Scientist: Burying a charged side chain costs it its water, so how does a binder cover a site where glutamate, arginine and lysine lie among leucine, methionine and tyrosine? That is the problem posed by this type II toxin-antitoxin system RelE/ParE family toxin from Cyanophyceae, and the binder is a nanobody.

The target sequence is: MIKSFRCKDTEKLYNRVFVKKFSGLERSALKRLRILDSADTLEALANLPSNRLERLKGDRMGQYSIRINDQFRICFLWDDSPYDVEIVDYH

The starting nanobody is: QVQLVESGGGLVQAGGSLRLSCAASGSISRLIEVGWYRQAPGKQRELVAAILLEGEPNYADSVKGRFTLSRDNAKNTVYLQMNSLKPEDTAVYYCNVKKNRSYWGQGTQVTVSS

In silico complex, binder last:
Amino acid sequence: MIKSFRCKDTEKLYNRVFVKKFSGLERSALKRLRILDSADTLEALANLPSNRLERLKGDRMGQYSIRINDQFRICFLWDDSPYDVEIVDYH
Amino acid sequence: QVQLVESGGGLVQAGGSLRLSCAASGSISRLIEVGWYRQAPGKQRELVAAILLEGEPNYADSVKGRFTLSRDNAKNTVYLQMNSLKPEDTAVYYCNVKKNRSYWGQGTQVTVSS
Repeated sequence: MIKSFRCKDTEKLYNRVFVKKFSGLERSALKRLRILDSADTLEALANLPSNRLERLKGDRMGQYSIRINDQFRICFLWDDSPYDVEIVDYH
Repeated sequence: QVQLVESGGGLVQAGGSLRLSCAASGSISRLIEVGWYRQAPGKQRELVAAILLEGEPNYADSVKGRFTLSRDNAKNTVYLQMNSLKPEDTAVYYCNVKKNRSYWGQGTQVTVSS
């Protein structure tokens, strides 16, 4: 279960509120957010290949990410559940 | 249950080297991640280095090029080779492995004198 969001725009999308910068992304982003929200373990995320679970580098060192598509990822911290969840544009 | 025991910490002069070891006991099959964290007094614990699944090691920028994370699966042991040590590397270093949950060692003190 997601404990917190890092930004309001990600929280709005999670609650099915329109966010201009995520226009057109809603279905795929919500699908991936539901997968994250239902994960009881980091292992569950790792065992789904479409997640492409990664550790992040640089300014986001300490975070993980899972893939929405070629452009967007969901970044998060993990302490028995995901927290500080944020959709991030990675090209 | 997995139990972790760190060793190899100590006092070393700046520019010196240390090798930390983390011996695991119990079942460690199908580990998701192995790594090292550190915590200096009055600061939050930070990730130093990790290997997620069978990927390449991931390092904090502050240690990149100086520290090398490795593992020996036959010995159930994770290593952190620390070269060119600096006073800011002074911290308690914790081994961490992730499977169905996180498992932590008790920590080993590293002190780098100038």

Colleague: The structures and effects discussed here are model predictions, plausible but untested by experiment. Numbering runs sequentially along each chain, without an antibody scheme. Each mutant is made from, and compared with, the best design so far, called the reference.

Scientist: What happens with tyrosine in place of the binder's Arg30, glutamine in place of Leu52 and phenylalanine in place of Asn58?

Colleague: This mutant is predicted to destabilize the complex severely, and no reliable binding arrangement emerges. In the reference, Arg30 in CDR1 has no lasting partner. In CDR2, Leu52 rests against the target's Leu53 and Glu54, and Asn58 against its Met61. A polar group at 52 or a bulky ring at 58 could be responsible, but this mutant cannot separate them.

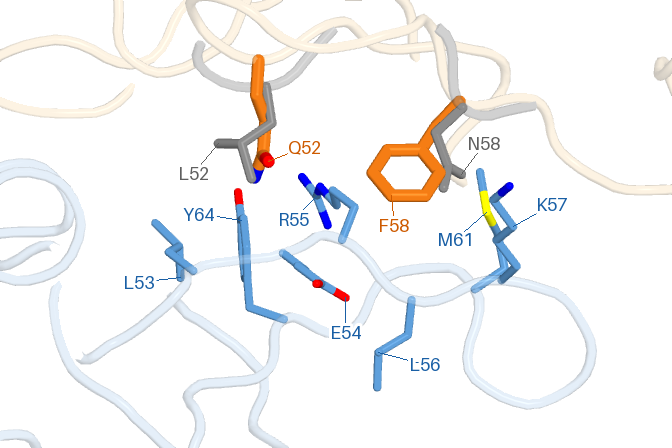
Phenylalanine in place of Asn58 and glutamine in place of Leu52, overlaid on the earlier pose near target residues Leu53, Glu54 and Met61, with old side chains gray, new ones orange and the target's blue. Each close-up shows one of several predicted models, with close polar atoms joined by dashes; only those that persist from model to model count as bonds in the text.

Scientist: And just leucine in place of Asn58?

Colleague: That is predicted to be neutral. Leucine keeps the target's Met61 and also reaches Arg55 and Lys57, while the binder's framework Ala60 loses touch with Met61. The gain and loss may cancel, and the starting design remains the reference.

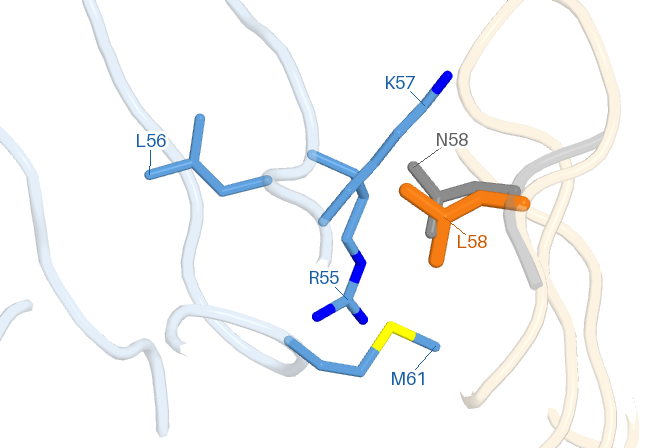
Leucine in place of Asn58, beside target residues Arg55, Lys57 and Met61.

Scientist: What about lysine in place of Ile32, in CDR1?

Colleague: It is predicted to be strongly deleterious. Ile32 lies against Glu43 and Ala46 on a target helix, and with lysine the model finds no convincing pose. A positive charge near glutamate might look attractive, but this position probably needs nonpolar packing more.

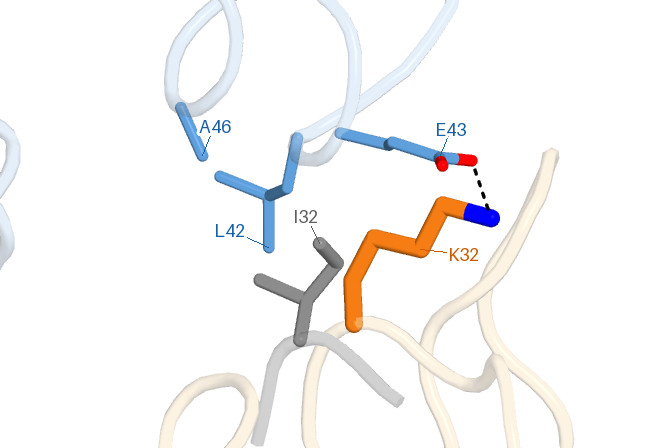
Lysine in place of Ile32, with target residues Leu42, Glu43 and Ala46.

Scientist: Suppose the binder has serine in place of Arg30, lysine in place of Glu54 and serine in place of Asn100?

Colleague: Together they are predicted to stabilize the complex, and this mutant becomes the reference. Positions 30 and 54 have no persistent target contact before or after. In CDR3, Ser100 only grazes the target's Thr41 and Glu43, as asparagine does, and the binder's Ala60 comes away from Met61. The contacts do not explain the gain, and no single mutation can be credited.

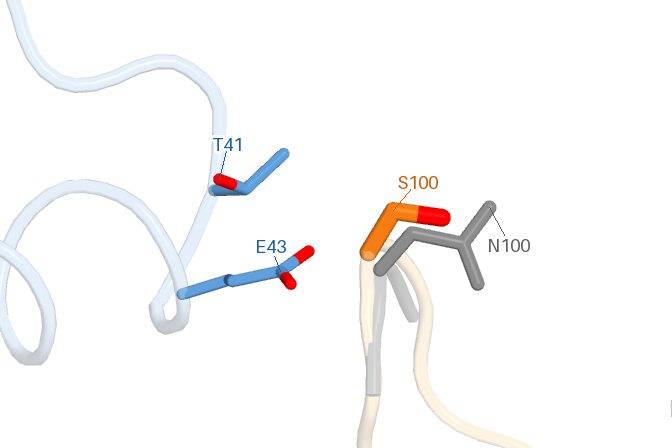
Serine in place of Asn100, near target residues Thr41 and Glu43.

Scientist: How does phenylalanine in place of Leu31 fare?

Colleague: The predicted effect is neutral, so the reference stands. Neither side chain at this CDR1 position engages the target steadily, which presumably leaves the ring nothing to contribute.

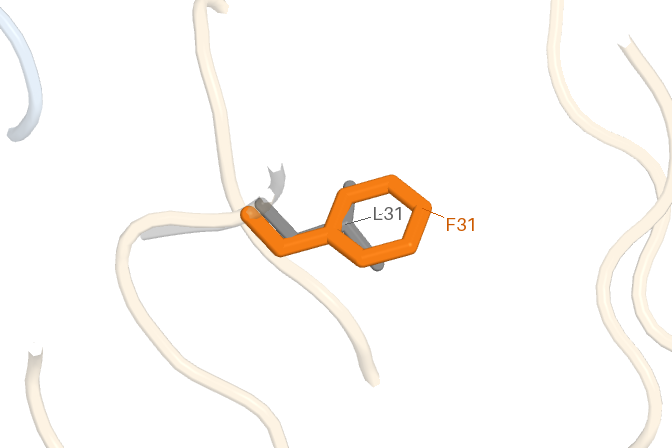
Phenylalanine in place of Leu31, with no target residue close enough to show.

Scientist: And valine in place of Asn58?

Colleague: Valine is predicted to be beneficial and is carried into the new reference. Asparagine here touches the target's Arg55 and Met61, and valine adds Lys57. A compact nonpolar group plausibly suits methionine and the hydrocarbon stems of arginine and lysine. Leucine reaches the same residues without a gain, though in an earlier background, so shape may matter as well as greasiness.

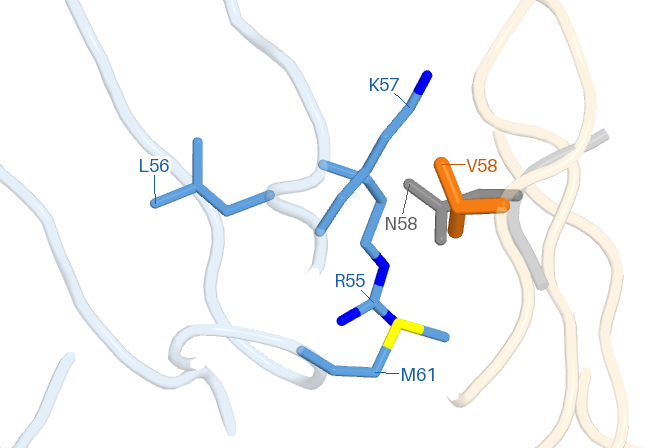
Valine in place of Asn58, beside target residues Arg55, Lys57 and Met61.

Scientist: What of valine in place of Ile32, tryptophan in place of Val58 and isoleucine in place of Lys98?

Colleague: The combination is predicted to destabilize the complex greatly, leaving no dependable pose. In the reference, Ile32 meets the target's Leu42, Glu43 and Ala46, and Val58 meets Arg55, Lys57 and Met61. Lys98 in CDR3 sits near the like charge of Arg55, so removing it could relieve repulsion, but any such benefit is hidden. Tryptophan may be too large, although the cause is not isolated.

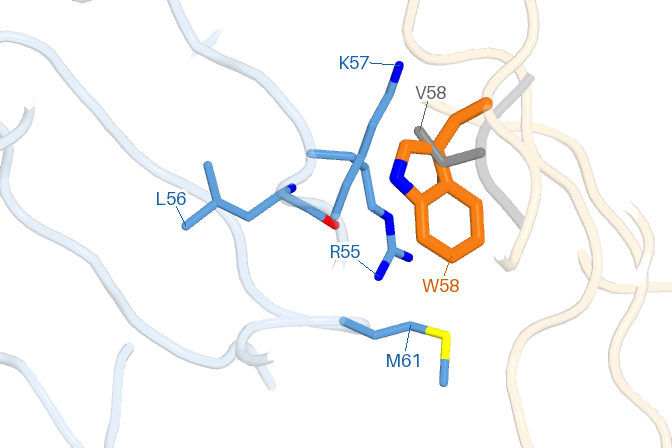
Tryptophan in place of Val58, with target residues Arg55, Lys57 and Met61.

Scientist: Does threonine in place of Ser102 matter?

Colleague: It is predicted to be neutral and is not kept. This CDR3 position has no regular contact with the toxin, with or without the extra methyl group.

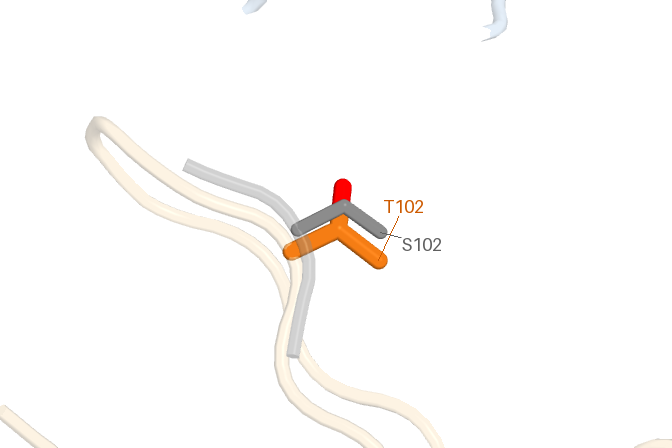
Threonine in place of Ser102, with no target residue near enough to draw.

Scientist: What about phenylalanine in place of Leu31, valine in place of Ile32 and glycine in place of the binder's Leu53?

Colleague: Overall, this mutant is predicted to be neutral, and the reference is unchanged. Phe31 still has no steady partner. Val32 keeps the target's Leu42 and Glu43 but loses Ala46, as does position 53 in CDR2, while the binder's Glu33 gains packing against Arg55. Since valine is tolerated here, suspicion for the earlier lost pose shifts toward Trp58 or Ile98.

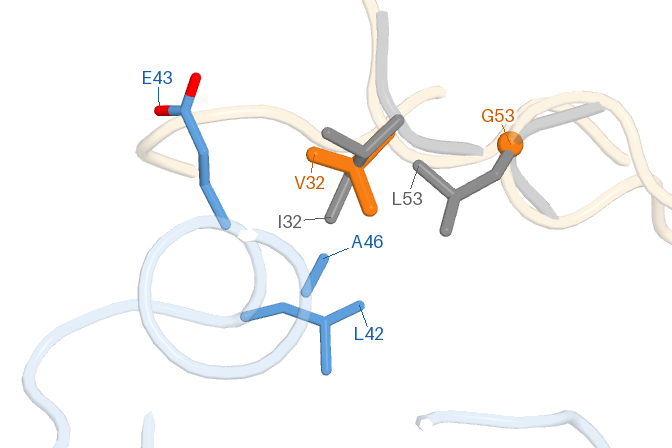
Valine in place of Ile32 and glycine in place of the binder's Leu53, near target residues Leu42, Glu43 and Ala46.

Scientist: And glycine in place of the binder's Leu53 on its own?

Colleague: That too is predicted to be neutral. The contact with the target's Ala46 disappears, and the binder's Glu33 again settles against Arg55. The lost contact seems either minor or compensated, and the reference keeps leucine.

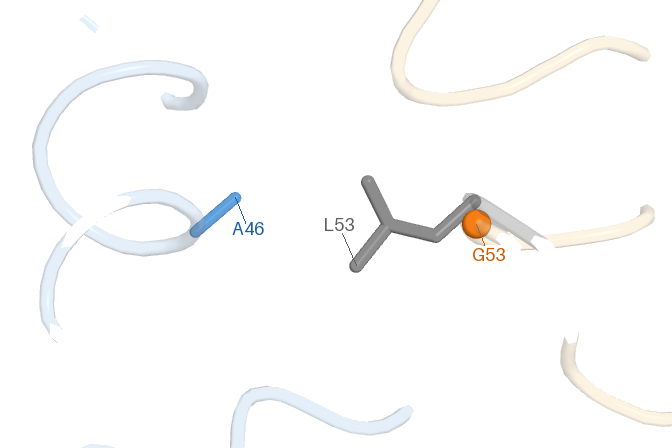
Glycine in place of the binder's Leu53, near target residue Ala46.

Scientist: What does arginine in place of Glu33 do?

Colleague: It is predicted to be highly deleterious, and the nanobody adopts a different pose. Glu33 in CDR1 forms a salt bridge with the target's Arg55, and both hydrogen-bonds to and leans on Tyr64. Arg33 instead pairs with the target's Asp40, lying against Ser38 and hydrogen-bonding to its backbone. Reversing the charge probably makes Arg55 repel the binder, and the new contacts apparently cannot replace the old.

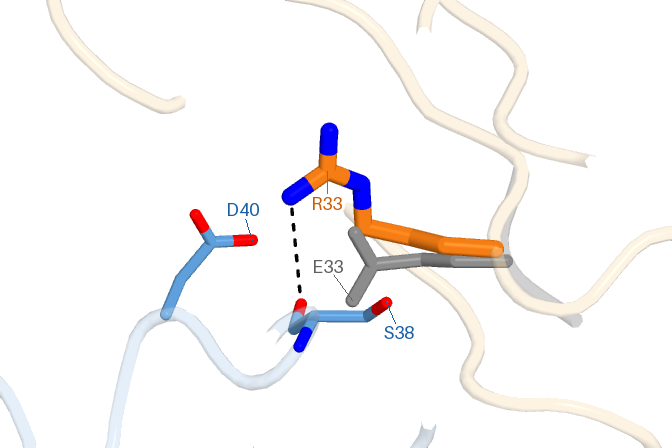
Arginine in place of Glu33, with the old binder overlaid on the new pose beside target residues Ser38 and Asp40.

Scientist: How about leucine in place of Ile32?

Colleague: The swap is predicted to be neutral, so isoleucine stays. Of the target's Leu42, Glu43 and Ala46, leucine retains only Leu42. The binder's Leu53 also leaves Ala46, while Glu33 gains packing on Arg55. Taken with valine and lysine, this suggests that aliphatic character matters more at 32 than exact shape.

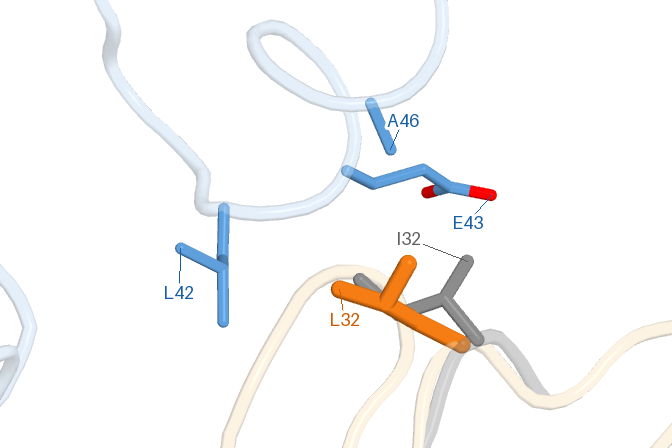
Leucine in place of Ile32, with target residues Leu42, Glu43 and Ala46.

Scientist: And arginine in place of Lys99, in CDR3?

Colleague: This mutation is predicted to be neutral and is left behind. Both side chains are positive and only brush the target's Glu43, so little appears to change.

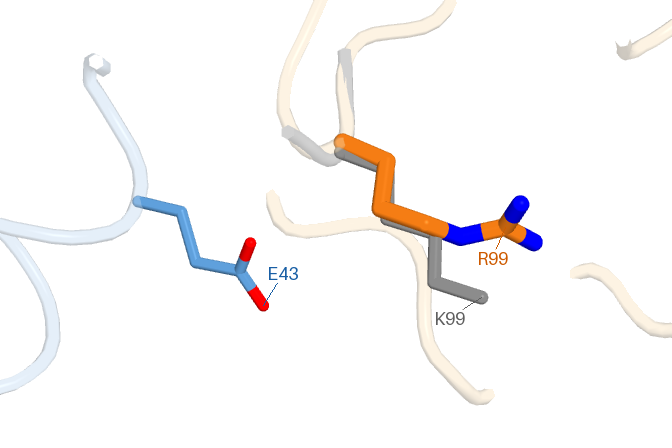
Arginine in place of Lys99, near target residue Glu43.

Scientist: What follows from proline in place of Ser100?

Colleague: Proline is predicted to destabilize the complex. Where serine skims the target's Thr41 and Glu43, proline presses on Thr41 alone, and the binder's Ile32 loses Leu42. Proline restricts the backbone and lacks an amide hydrogen, either of which might disturb how CDR3 meets the helix.

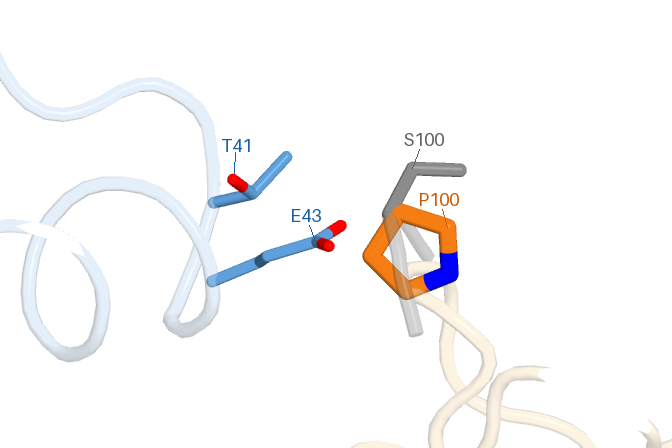
Proline in place of Ser100, beside target residues Thr41 and Glu43.

Scientist: What about alanine in place of Gly55, in CDR2?

Colleague: It is predicted to be beneficial, and this mutant becomes the reference. Neither residue contacts the target consistently, so direct packing gives no explanation. Alanine allows fewer backbone conformations and may steady the loop, but that is only an inference.

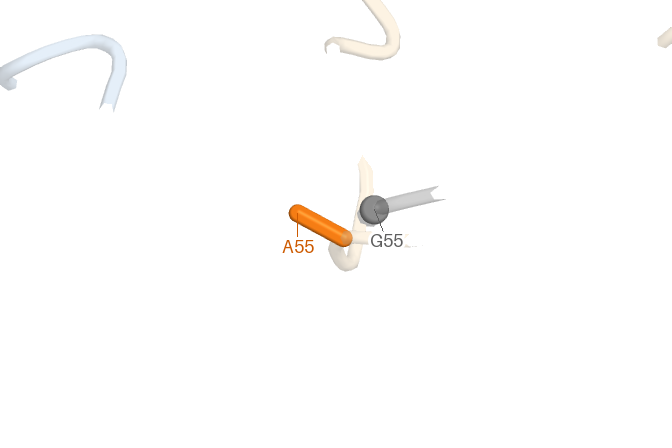
Alanine in place of Gly55, with no target residue close enough to show.

Scientist: And glutamine in place of Leu52 by itself?

Colleague: That is predicted to destabilize the complex sharply, with no trustworthy pose remaining. In this reference, Leu52 nestles among the target's Leu53, Glu54, Arg55 and Tyr64. An amide there would probably shed water without finding adequate hydrogen bonds. This mutation could also account for the first mutant's outcome, so phenylalanine at 58 remains unjudged.

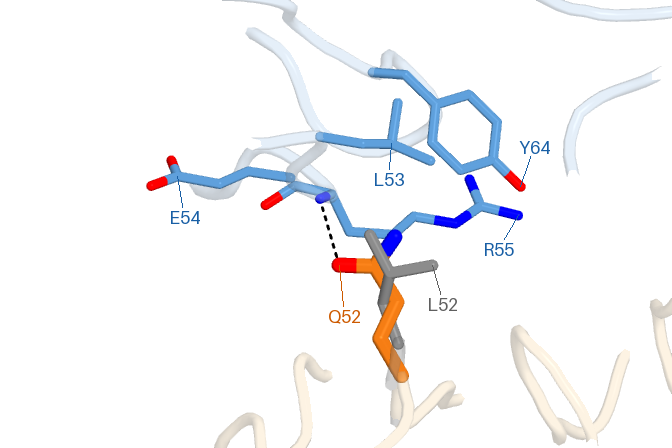
Glutamine in place of Leu52, with target residues Leu53, Glu54, Arg55 and Tyr64.

Scientist: What happens with lysine in place of Arg101?

Colleague: The exchange is predicted to be neutral, and the reference holds. It preserves the charge at a CDR3 position where neither residue has a stable target contact.

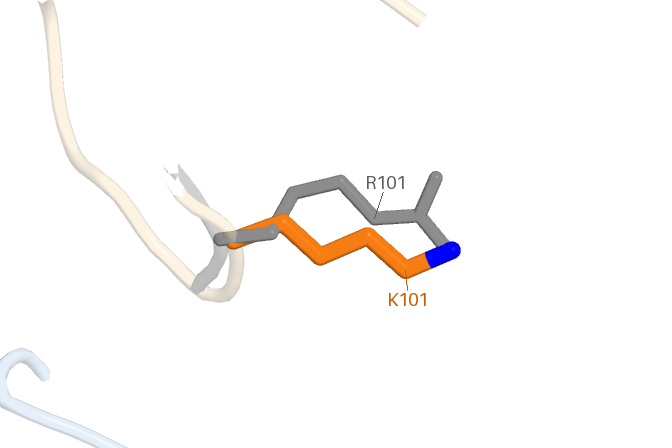
Lysine in place of Arg101, with no target residue near enough to draw.

Scientist: Which design comes out best overall?

Colleague: The one carrying Ser30, Lys54, Ala55, Val58 and Ser100. Together these mutations are predicted to stabilize the complex greatly relative to the start, and its interface is modelled with confidence.

Its sequence is: QVQLVESGGGLVQAGGSLRLSCAASGSISSLIEVGWYRQAPGKQRELVAAILLKAEPVYADSVKGRFTLSRDNAKNTVYLQMNSLKPEDTAVYYCNVKKSRSYWGQGTQVTVSS

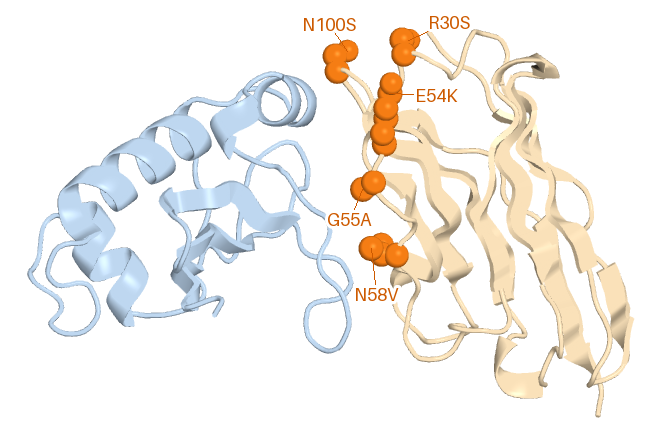
The whole final complex, with the target pale blue, the binder pale orange and side chains that differ from the start as orange spheres.

Scientist: So what does this target want from a binder?

Colleague: The predictions favor an acidic residue at binder position 33, facing the target's Arg55 and Tyr64, with nonpolar packing around it. That means leucine at 52 against the target's Leu53 to Arg55 and Tyr64, an aliphatic residue at 32 against the helix bearing Leu42, and compact valine at 58 against Arg55, Lys57 and Met61.

In the final model, the binder's framework helps too: Tyr37 hydrogen-bonds to Arg55, and Leu47 and Ala60 cover Met61. The target's Glu43 forms a salt bridge with the binder's Lys99 and a hydrogen bond with the backbone of Ser100. Alanine is favored over glycine at binder position 55, while 31, 53, 101 and 102 tolerate the changes tried.

The predictions argue against positive charge at 32 or 33, a polar amide at 52, proline at 100 and, less certainly, tryptophan at 58.